Side-chain changes in a minibinder against a bacterial NTF2 family protein

The target is a bacterial protein of the nuclear transport factor 2 (NTF2) family.

Target sequence: MDPLARLTALADIANLVARRCRSLDAQDWDGYAACHTSDVVSWAIGSEQGVEEPTRGIEAVVAFLREQLAGATTVHHVHSPEISLTTDATARGTWAMEDRLWWTADGQERWLHGFGHYEETYEKHDGHWLIASRRLVRTRVDRG

Starting minibinder sequence: SDDDDDFNIDNMTDEEFIKKVKKMMEKIAKNPDVFQEMKKIYEEMKDLLDKIKAAKTPEERKKYIRKLKNVYKELLRVMYI

Modelled complex:
Amino acid sequence: MDPLARLTALADIANLVARRCRSLDAQDWDGYAACHTSDVVSWAIGSEQGVEEPTRGIEAVVAFLREQLAGATTVHHVHSPEISLTTDATARGTWAMEDRLWWTADGQERWLHGFGHYEETYEKHDGHWLIASRRLVRTRVDRG
Amino acid sequence: SDDDDDFNIDNMTDEEFIKKVKKMMEKIAKNPDVFQEMKKIYEEMKDLLDKIKAAKTPEERKKYIRKLKNVYKELLRVMYI
Repeated sequence: MDPLARLTALADIANLVARRCRSLDAQDWDGYAACHTSDVVSWAIGSEQGVEEPTRGIEAVVAFLREQLAGATTVHHVHSPEISLTTDATARGTWAMEDRLWWTADGQERWLHGFGHYEETYEKHDGHWLIASRRLVRTRVDRG
Repeated sequence: SDDDDDFNIDNMTDEEFIKKVKKMMEKIAKNPDVFQEMKKIYEEMKDLLDKIKAAKTPEERKKYIRKLKNVYKELLRVMYI
């Protein structure tokens, strides 16, 4: 692959992931959906151990997030990416991540502060990079 | 679309929801690599299920089921978001 084309792909993927985080925290579900392939697979903690099935398809992912985040405030920050191209049109990435969520339950503010990694795959469709899969790997969660 | 309904606990009957929680807890208990915070949530759900079973009035039972729904939603946030 041409070195400039390679560097451009890495930069476009980094912008894509940043846009996904901003769209999520804004609860901009159209913007969030536009970051992903239609058949995206979202793996949860424990999916590989059979605790829960992965969520398949961007419509199902958005439906879940809309339900879970209604009335909540979220902050997702990602950093320190390790991104590699597997072909001219496919890539993998690992991102360090932190999130903070706040919500109200029974009239009391609840919160979590999570730490871990996103492990993701990316596909290029019609000149645009999209997220094809994501897996959340949690290393620590504080709650109150 | 049927899979989407598996996450929408507000449309479940209370007994369907309790059954779903018990199934999740069985899966968590069988997976030794589950990290510590999920174990804490497991114990919170177990305590609430015990309180639901011991509830003396419909109002008390409804209170503990609501609390269990809150904890289960919290588990989903930990696992997916």

All structures and effects on binding described here are computational predictions, not measurements.

The first design, Asp10Glu/Ile41Leu/Arg77Gln/Tyr80Phe, is expected to be a weaker binder than the starting sequence, which serves as the reference. Both changes in the binder's third helix remove hydrogen bonds to the target backbone: Gln77 no longer bonds to Gln68, and Phe80, lacking a hydroxyl, no longer bonds to Glu53. Their packing survives, so the lost polar contacts may be responsible, along with a lost salt bridge from binder Glu37 to target Arg143.

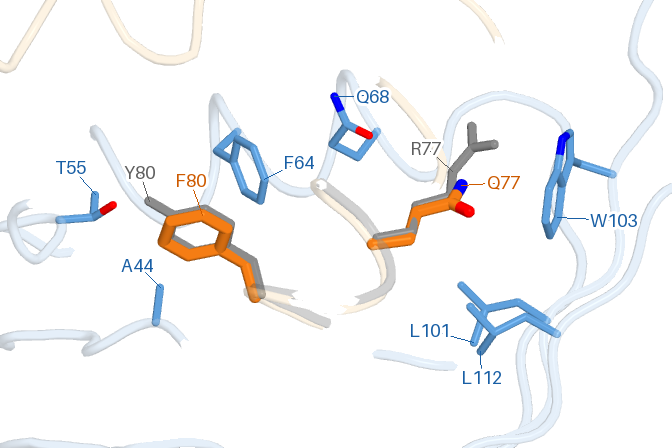
Tyr80Phe and Arg77Gln near target Phe64, Gln68 and Trp103, with old side chains in gray, new ones in orange and target residues in blue. Throughout, dashed lines are the polar contacts of just the one model drawn; some don't hold up in repeat predictions, and the text doesn't count them.

Asp4Trp/Asn31Gln/Tyr80Val/Ile81Tyr is predicted to be deleterious. Where Tyr80 reaches target Ala44, Glu52 and Glu53, the short valine side chain meets only Phe64. At the binder's C-terminus, Tyr81 gains the target's Leu101 but gives up Phe64, and its backbone hydrogen bond moves from His76 to Arg138. The tip of the binder probably fits less well.

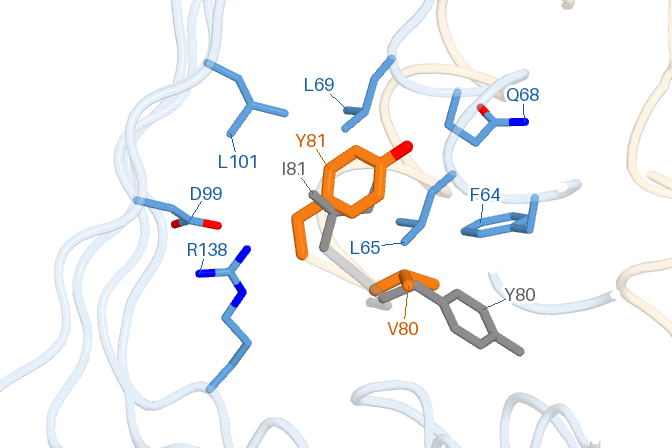
Ile81Tyr and Tyr80Val with target Phe64, Leu65, Leu69 and Leu101.

For Met24Trp/Asn31Leu/Lys40Trp/Met79Trp, the prediction is a much weaker binder. Met79, in the third helix, forms a backbone-to-backbone hydrogen bond with target Ile45, which disappears with tryptophan. Trp24 and Leu31 also lose the packing against target Val51, and Leu31 the hydrogen bond to Gln49. The added bulk seems to loosen this edge of the interface.

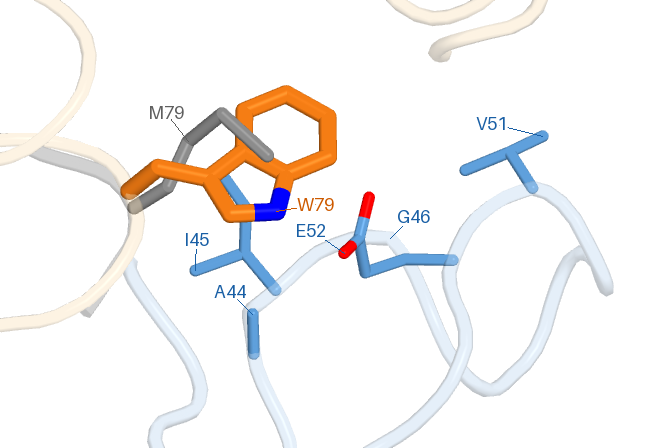
Met79Trp beside target Ile45, Val51 and Glu52.

Phe7Leu/Asp10Glu/Glu37Lys/Ile81Thr is expected to weaken binding. Ile81 lies among the target's Phe64, Leu65, Gln68 and Leu69, whereas the smaller, polar threonine packs only against Leu69, despite extra backbone hydrogen bonds. This largely hydrophobic pocket plausibly needs a fuller side chain. In the second helix, Lys37 also forfeits the salt bridge to target Arg143.

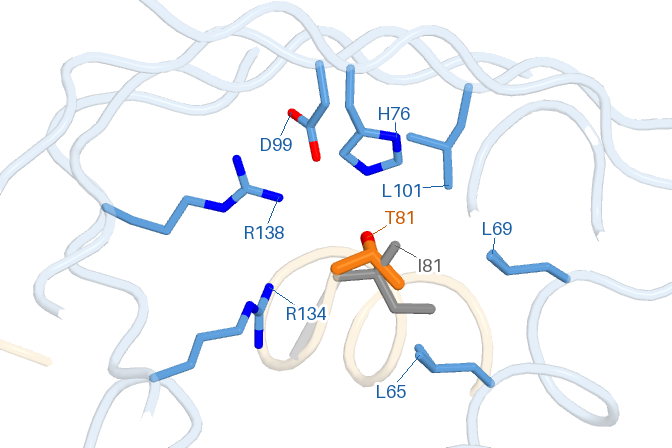
Ile81Thr among target Leu65, Leu69, His76 and Arg134.

The design Lys27Leu/Ile28Phe/Lys73Gln/Met79Trp is predicted to be a weaker binder. Phe28, in the first helix, gains contact with target Val51, and Trp79 touches more of the target than methionine does. Yet the backbone hydrogen bond to target Ile45 is again missing, suggesting that extra packing does not make up for it.

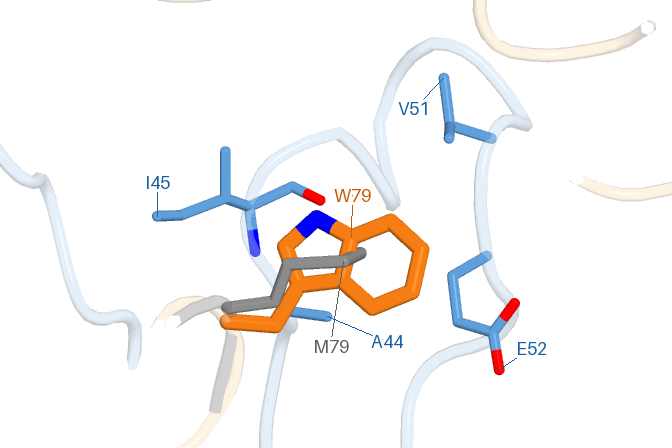
Met79Trp with target Ala44, Ile45, Val51 and Glu52.

Asp10His/Lys27Glu/Lys73Phe/Glu74Asp is predicted to be strongly deleterious. His10 replaces a like-charge approach to target Glu67 with a hydrogen bond, Phe73 rests on target Gln68, and Asp74 keeps the salt bridges to target Arg110 and Arg143. Glu27 draws away from target Val51, and binder Asn70 from Ala105, but these modest losses do not explain so large a drop.

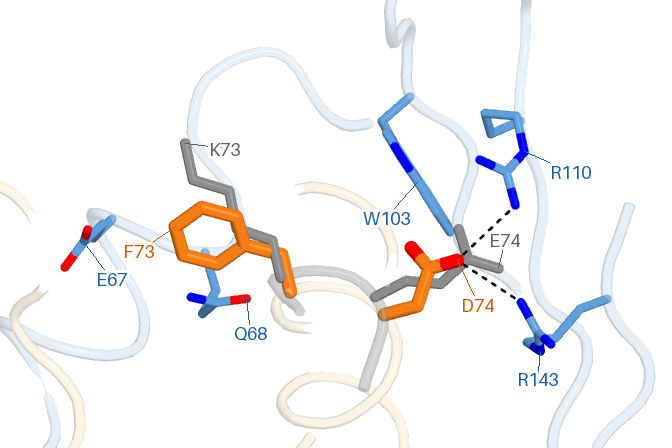
Glu74Asp and Lys73Phe near target Gln68, Trp103, Arg110 and Arg143.

A much weaker binder is expected from Asp33Glu/Phe35Met/Asn70Leu/Glu74Arg. The charge reversal at position 74, in the third helix, removes the salt bridges to target Arg110 and Arg143 and sets a positive group beside Arg143, making it the likeliest cause. In addition, Leu70 cannot hydrogen bond to target Asp106 as asparagine does, and Met35 loses the packing that phenylalanine provides.

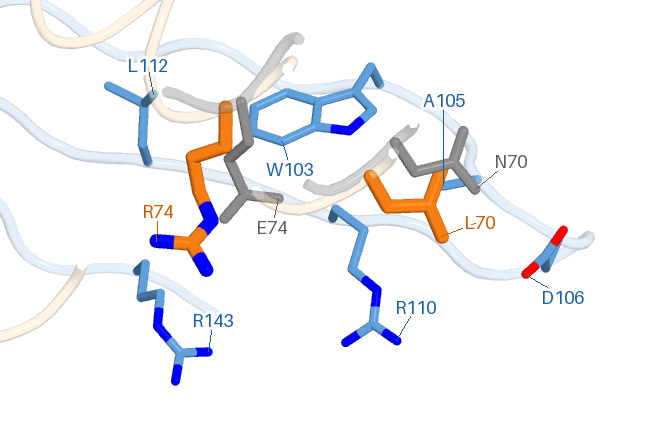
Glu74Arg and Asn70Leu facing target Asp106, Arg110 and Arg143.

Phe7Tyr/Arg77Leu/Tyr80Arg/Ile81Val is predicted to be neutral, so the reference stays. Arg80 preserves tyrosine's contacts with target Ala44, Phe64 and Glu53, while adding a salt bridge to Glu52 and a hydrogen bond to Thr55. Val81, however, packs only against target Leu69, and Leu77 drops the hydrogen bond to Gln68. Gains and losses may cancel.

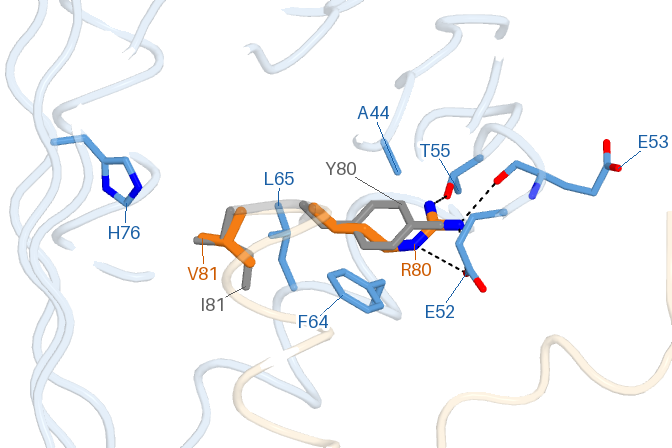
Ile81Val and Tyr80Arg with target Glu52, Thr55, Phe64 and Leu65.

Phe35Met/Glu37Ile/Val78Ile/Tyr80Arg is expected to be a stronger binder and becomes the reference, with all four changes carried forward. Arg80 again pairs with target Glu52 and Thr55, now with Ile81 intact. Its long aliphatic stem and charged tip suit a site that combines a phenyl ring with a carboxylate. Ile37 exchanges the salt bridge to target Arg143 for packing against Arg138 and Thr139, Ile78 keeps valine's contacts, and Met35 makes no lasting contact. Arg80 is a plausible contributor, though its effect is not isolated.

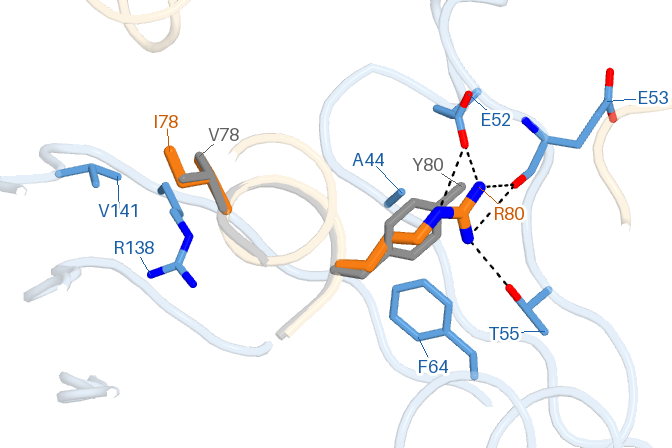
Tyr80Arg and Val78Ile near target Glu52, Thr55, Arg138 and Val141.

Little change in binding is predicted for Asn70Tyr/Leu76Phe/Arg77His/Ile78Val, and it is not adopted. Tyr70 lies against target Asp106 instead of hydrogen bonding to it, while Phe76 keeps target Phe64 but loses Gln68. His77 may compensate by bonding to Gln68 while staying on Leu101 and Trp103. Valine and isoleucine make the same contacts at position 78.

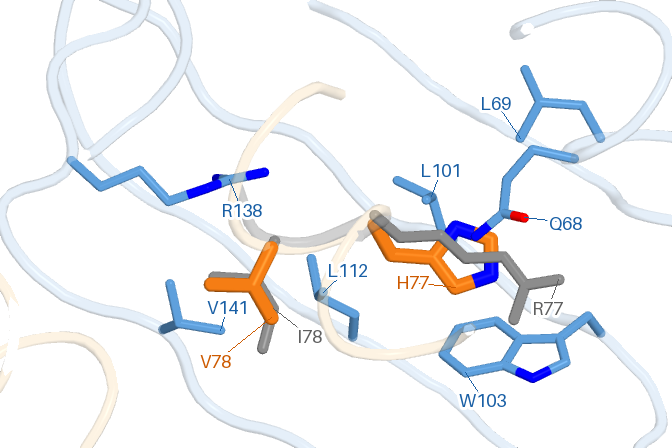
Arg77His and Ile78Val with target Gln68, Trp103, Arg138 and Val141.

Phe7Asn/Asn31Ile/Met38Pro/Arg80Thr is predicted to be deleterious. Threonine is too short to reproduce arginine's polar contacts with target Glu52, Glu53 and Thr55. Asn7, in the N-terminal loop, leaves target Phe64, and Pro38 leaves Ile45, besides being a poor residue for a helix. Any of these losses could contribute.

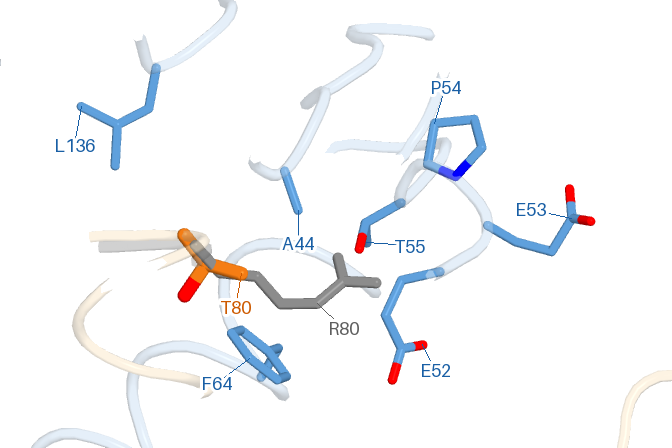
Arg80Thr beside target Glu52, Glu53, Thr55 and Phe64.

With Lys67Leu/Lys73Val/Leu76Met/Met79Ala, the binder is expected to be much weaker. Ala79 keeps the backbone hydrogen bond to target Ile45 but loses methionine's packing against Ile45 and Glu52, and Met76 loses target Gln68. The two replaced lysines are peripheral. The result suggests that position 79 needs side-chain packing as well as its backbone bond.

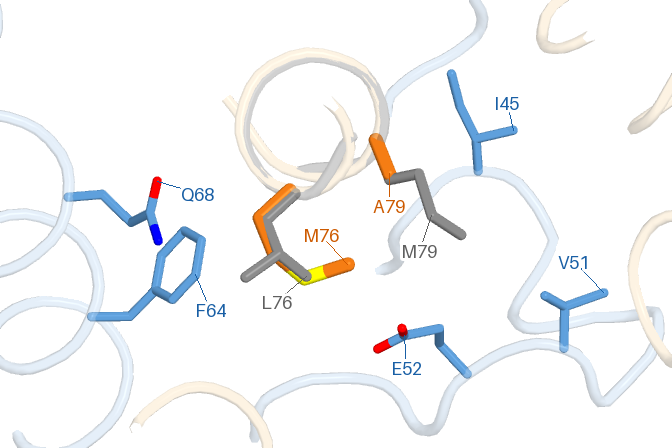
Met79Ala and Leu76Met near target Ile45, Glu52, Phe64 and Gln68.

Asn8Lys/Lys40Glu/Lys73Arg/Arg77Met is predicted to be beneficial, and this design becomes the reference. Lys40 makes no sustained contact, whereas Glu40 forms a salt bridge with target Arg143, joining binder Glu44 and Glu74 around that residue. Met77 gives up the hydrogen bond to target Gln68 but offers a flexible, uncharged chain to hydrophobic Leu101 and Trp103. Lys8 is clear of the target and Arg73 only grazes it, so positions 40 and 77 are the likelier sources of the gain.

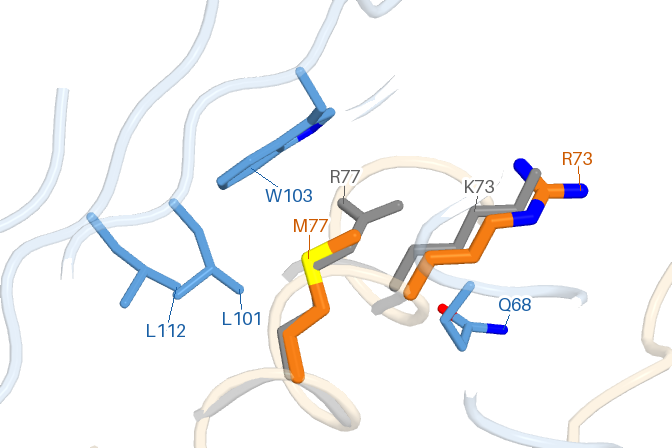
Arg77Met and Lys73Arg with target Gln68, Leu101 and Trp103.

Glu40Arg/Glu44Arg/Ile78Met/Met79Ala is expected to be a weaker binder. Both second-helix glutamates lose their salt bridges to target Arg143, and Arg44 brings positive charge close to Arg110 and Arg143. Ala79 again loses target Glu52. A new contact between Met78 and target Leu112 apparently cannot offset these costs.

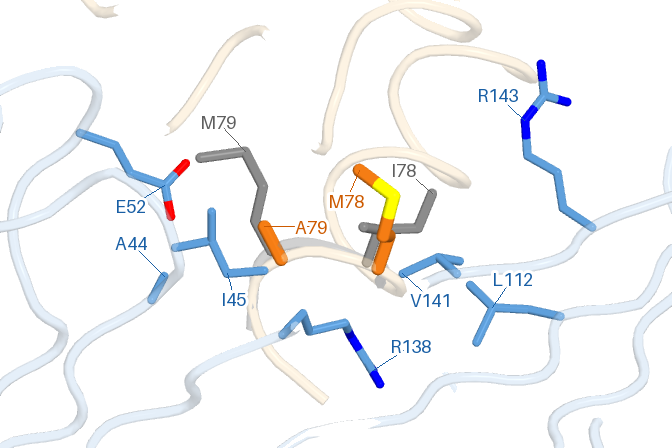
Ile78Met and Met79Ala near target Ile45, Glu52, Leu112 and Val141.

The prediction for Ile37Met/Arg66Glu/Ile78Lys/Arg80Ser is strongly deleterious. Glu66, in the third helix, loses the salt bridge to target Asp106, although binder Lys67 forms one instead, and Ser80 loses that to target Glu52. Lys78 keeps isoleucine's contacts but places a positive charge by the target's Val141 and Arg138, where it is probably unfavorable.

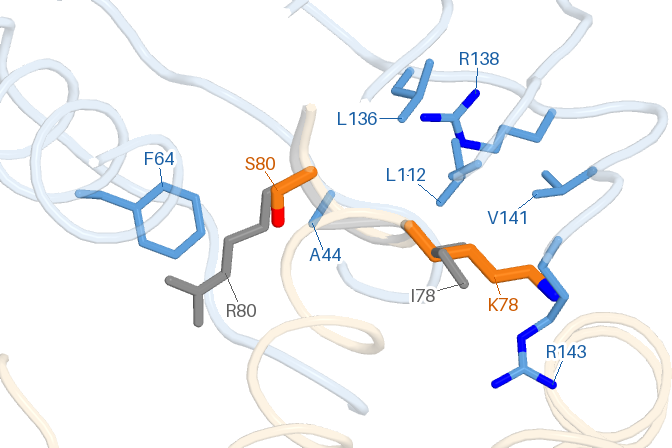
Ile78Lys and Arg80Ser with target Phe64, Arg138 and Val141.

Weaker binding is predicted for Phe7Val/Ile37Met/Asn70Leu/Ile81Val. Phe7 covers target Ala63, Phe64 and Glu67, none of which valine holds. Val81 also loses Phe64, along with a backbone hydrogen bond to target Tyr118, and Leu70 lacks the bond to Asp106. Since an earlier design with Val81 is neutral, the loss of the aromatic ring at position 7 may matter more.

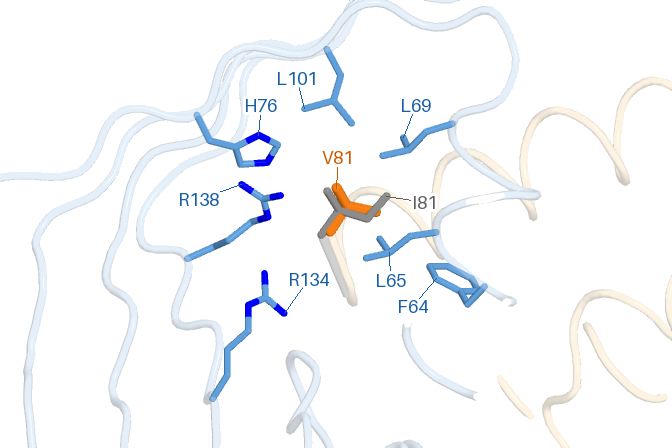
Ile81Val among target Phe64, Leu65, Leu69 and Leu101.

Asp4Asn/Lys27Ala/Glu40Leu/Arg80Met is predicted to be deleterious. Met80 packs against target Ala44 and Phe64 but cannot form the salt bridge to Glu52, and Leu40 cannot form the one to Arg143. Asn4 gains contacts with target Arg56 and Ala60, seemingly too little in return. Charge, and not length alone, appears to count at positions 40 and 80.

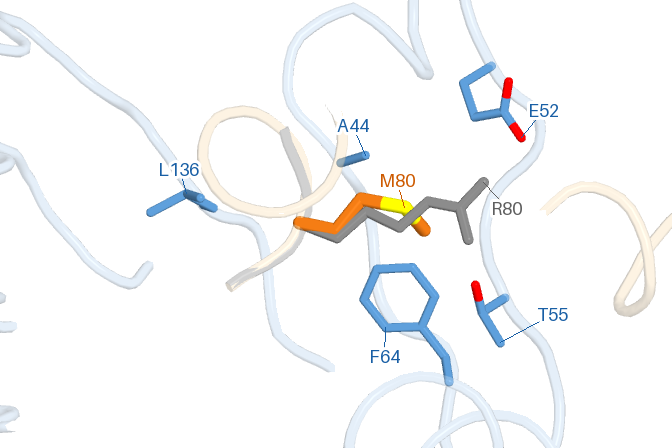
Arg80Met beside target Ala44, Glu52 and Phe64.

Phe7Ile/Val34Ile/Ile37Arg/Met77Ile is expected to give a weaker binder. Ile7 loses the target helix bearing Phe64, and Ile77 keeps target Leu101 but not Trp103, perhaps because it branches too near the backbone. Arg37 trades packing against target Arg138 and Thr139 for a hydrogen bond to the Arg138 backbone. The common feature is reduced hydrophobic contact.

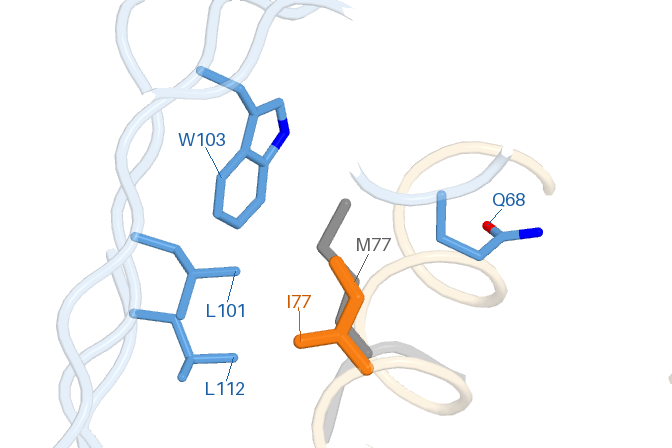
Met77Ile with target Leu101, Trp103 and Leu112.

Ile28Val/Glu40Ile/Arg66Gln/Ile81Arg is predicted to weaken binding. Arg81 finds a salt bridge to target Asp99 and a hydrogen bond to His76, but it loses Phe64 and approaches the like charge of Arg138. Ile40 and Gln66 also remove the salt bridges to target Arg143 and Asp106, so the decline cannot be assigned to Arg81 alone.

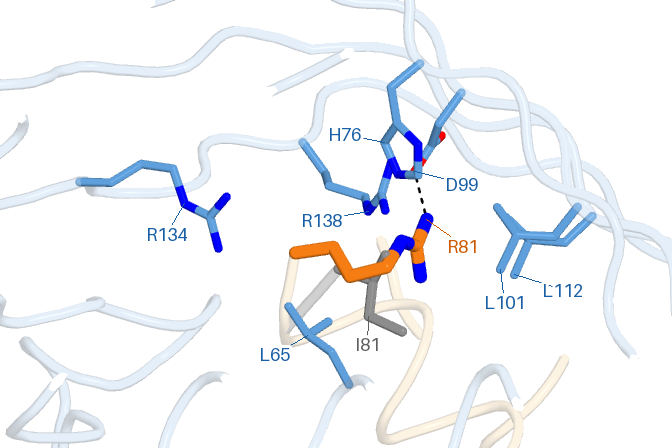
Ile81Arg near target His76, Asp99, Arg134 and Arg138.

The best design overall is thus the last reference, which differs from the start by Asn8Lys/Phe35Met/Glu37Ile/Lys40Glu/Lys73Arg/Arg77Met/Val78Ile/Tyr80Arg. It is expected to be a much stronger binder than the starting sequence, and its interface is modelled with confidence.

Final minibinder sequence: SDDDDDFKIDNMTDEEFIKKVKKMMEKIAKNPDVMQIMKEIYEEMKDLLDKIKAAKTPEERKKYIRKLKNVYRELLMIMRI

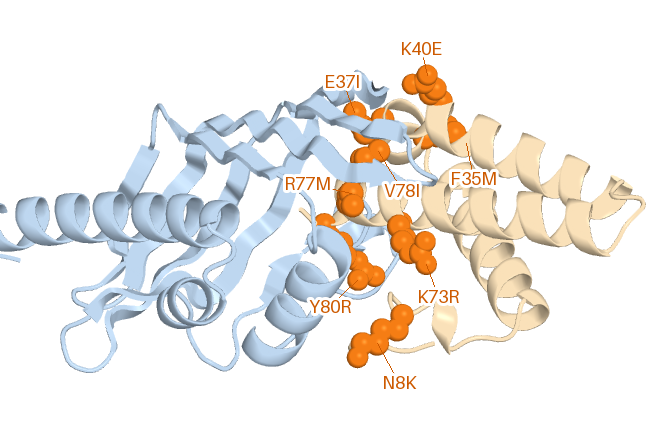
The final complex, with the target in pale blue, the binder in pale orange and side chains that differ from the start as orange spheres.

The predictions favor an interface carried by the binder's third helix and C-terminus, whose backbone bonds to target Ile45, Arg134 and Arg138. There they favor methionine at 77 against target Leu101 and Trp103, isoleucine or valine at 78 against Val141, methionine at 79, arginine at 80 opposite Glu52, and isoleucine at 81 in the pocket lined by Phe64, Leu65 and Leu69. Around this core, they favor glutamates at binder positions 40, 44 and 74 facing target Arg143, arginine at 66 and asparagine at 70 facing Asp106, isoleucine at 37, and an aromatic ring at 7 over Phe64. They disfavor positive charge near target Arg110 and Arg143, tryptophan or alanine at binder position 79, short or uncharged side chains at 80, and non-aromatic residues at 7. Because every design combines several changes, each preference remains an inference.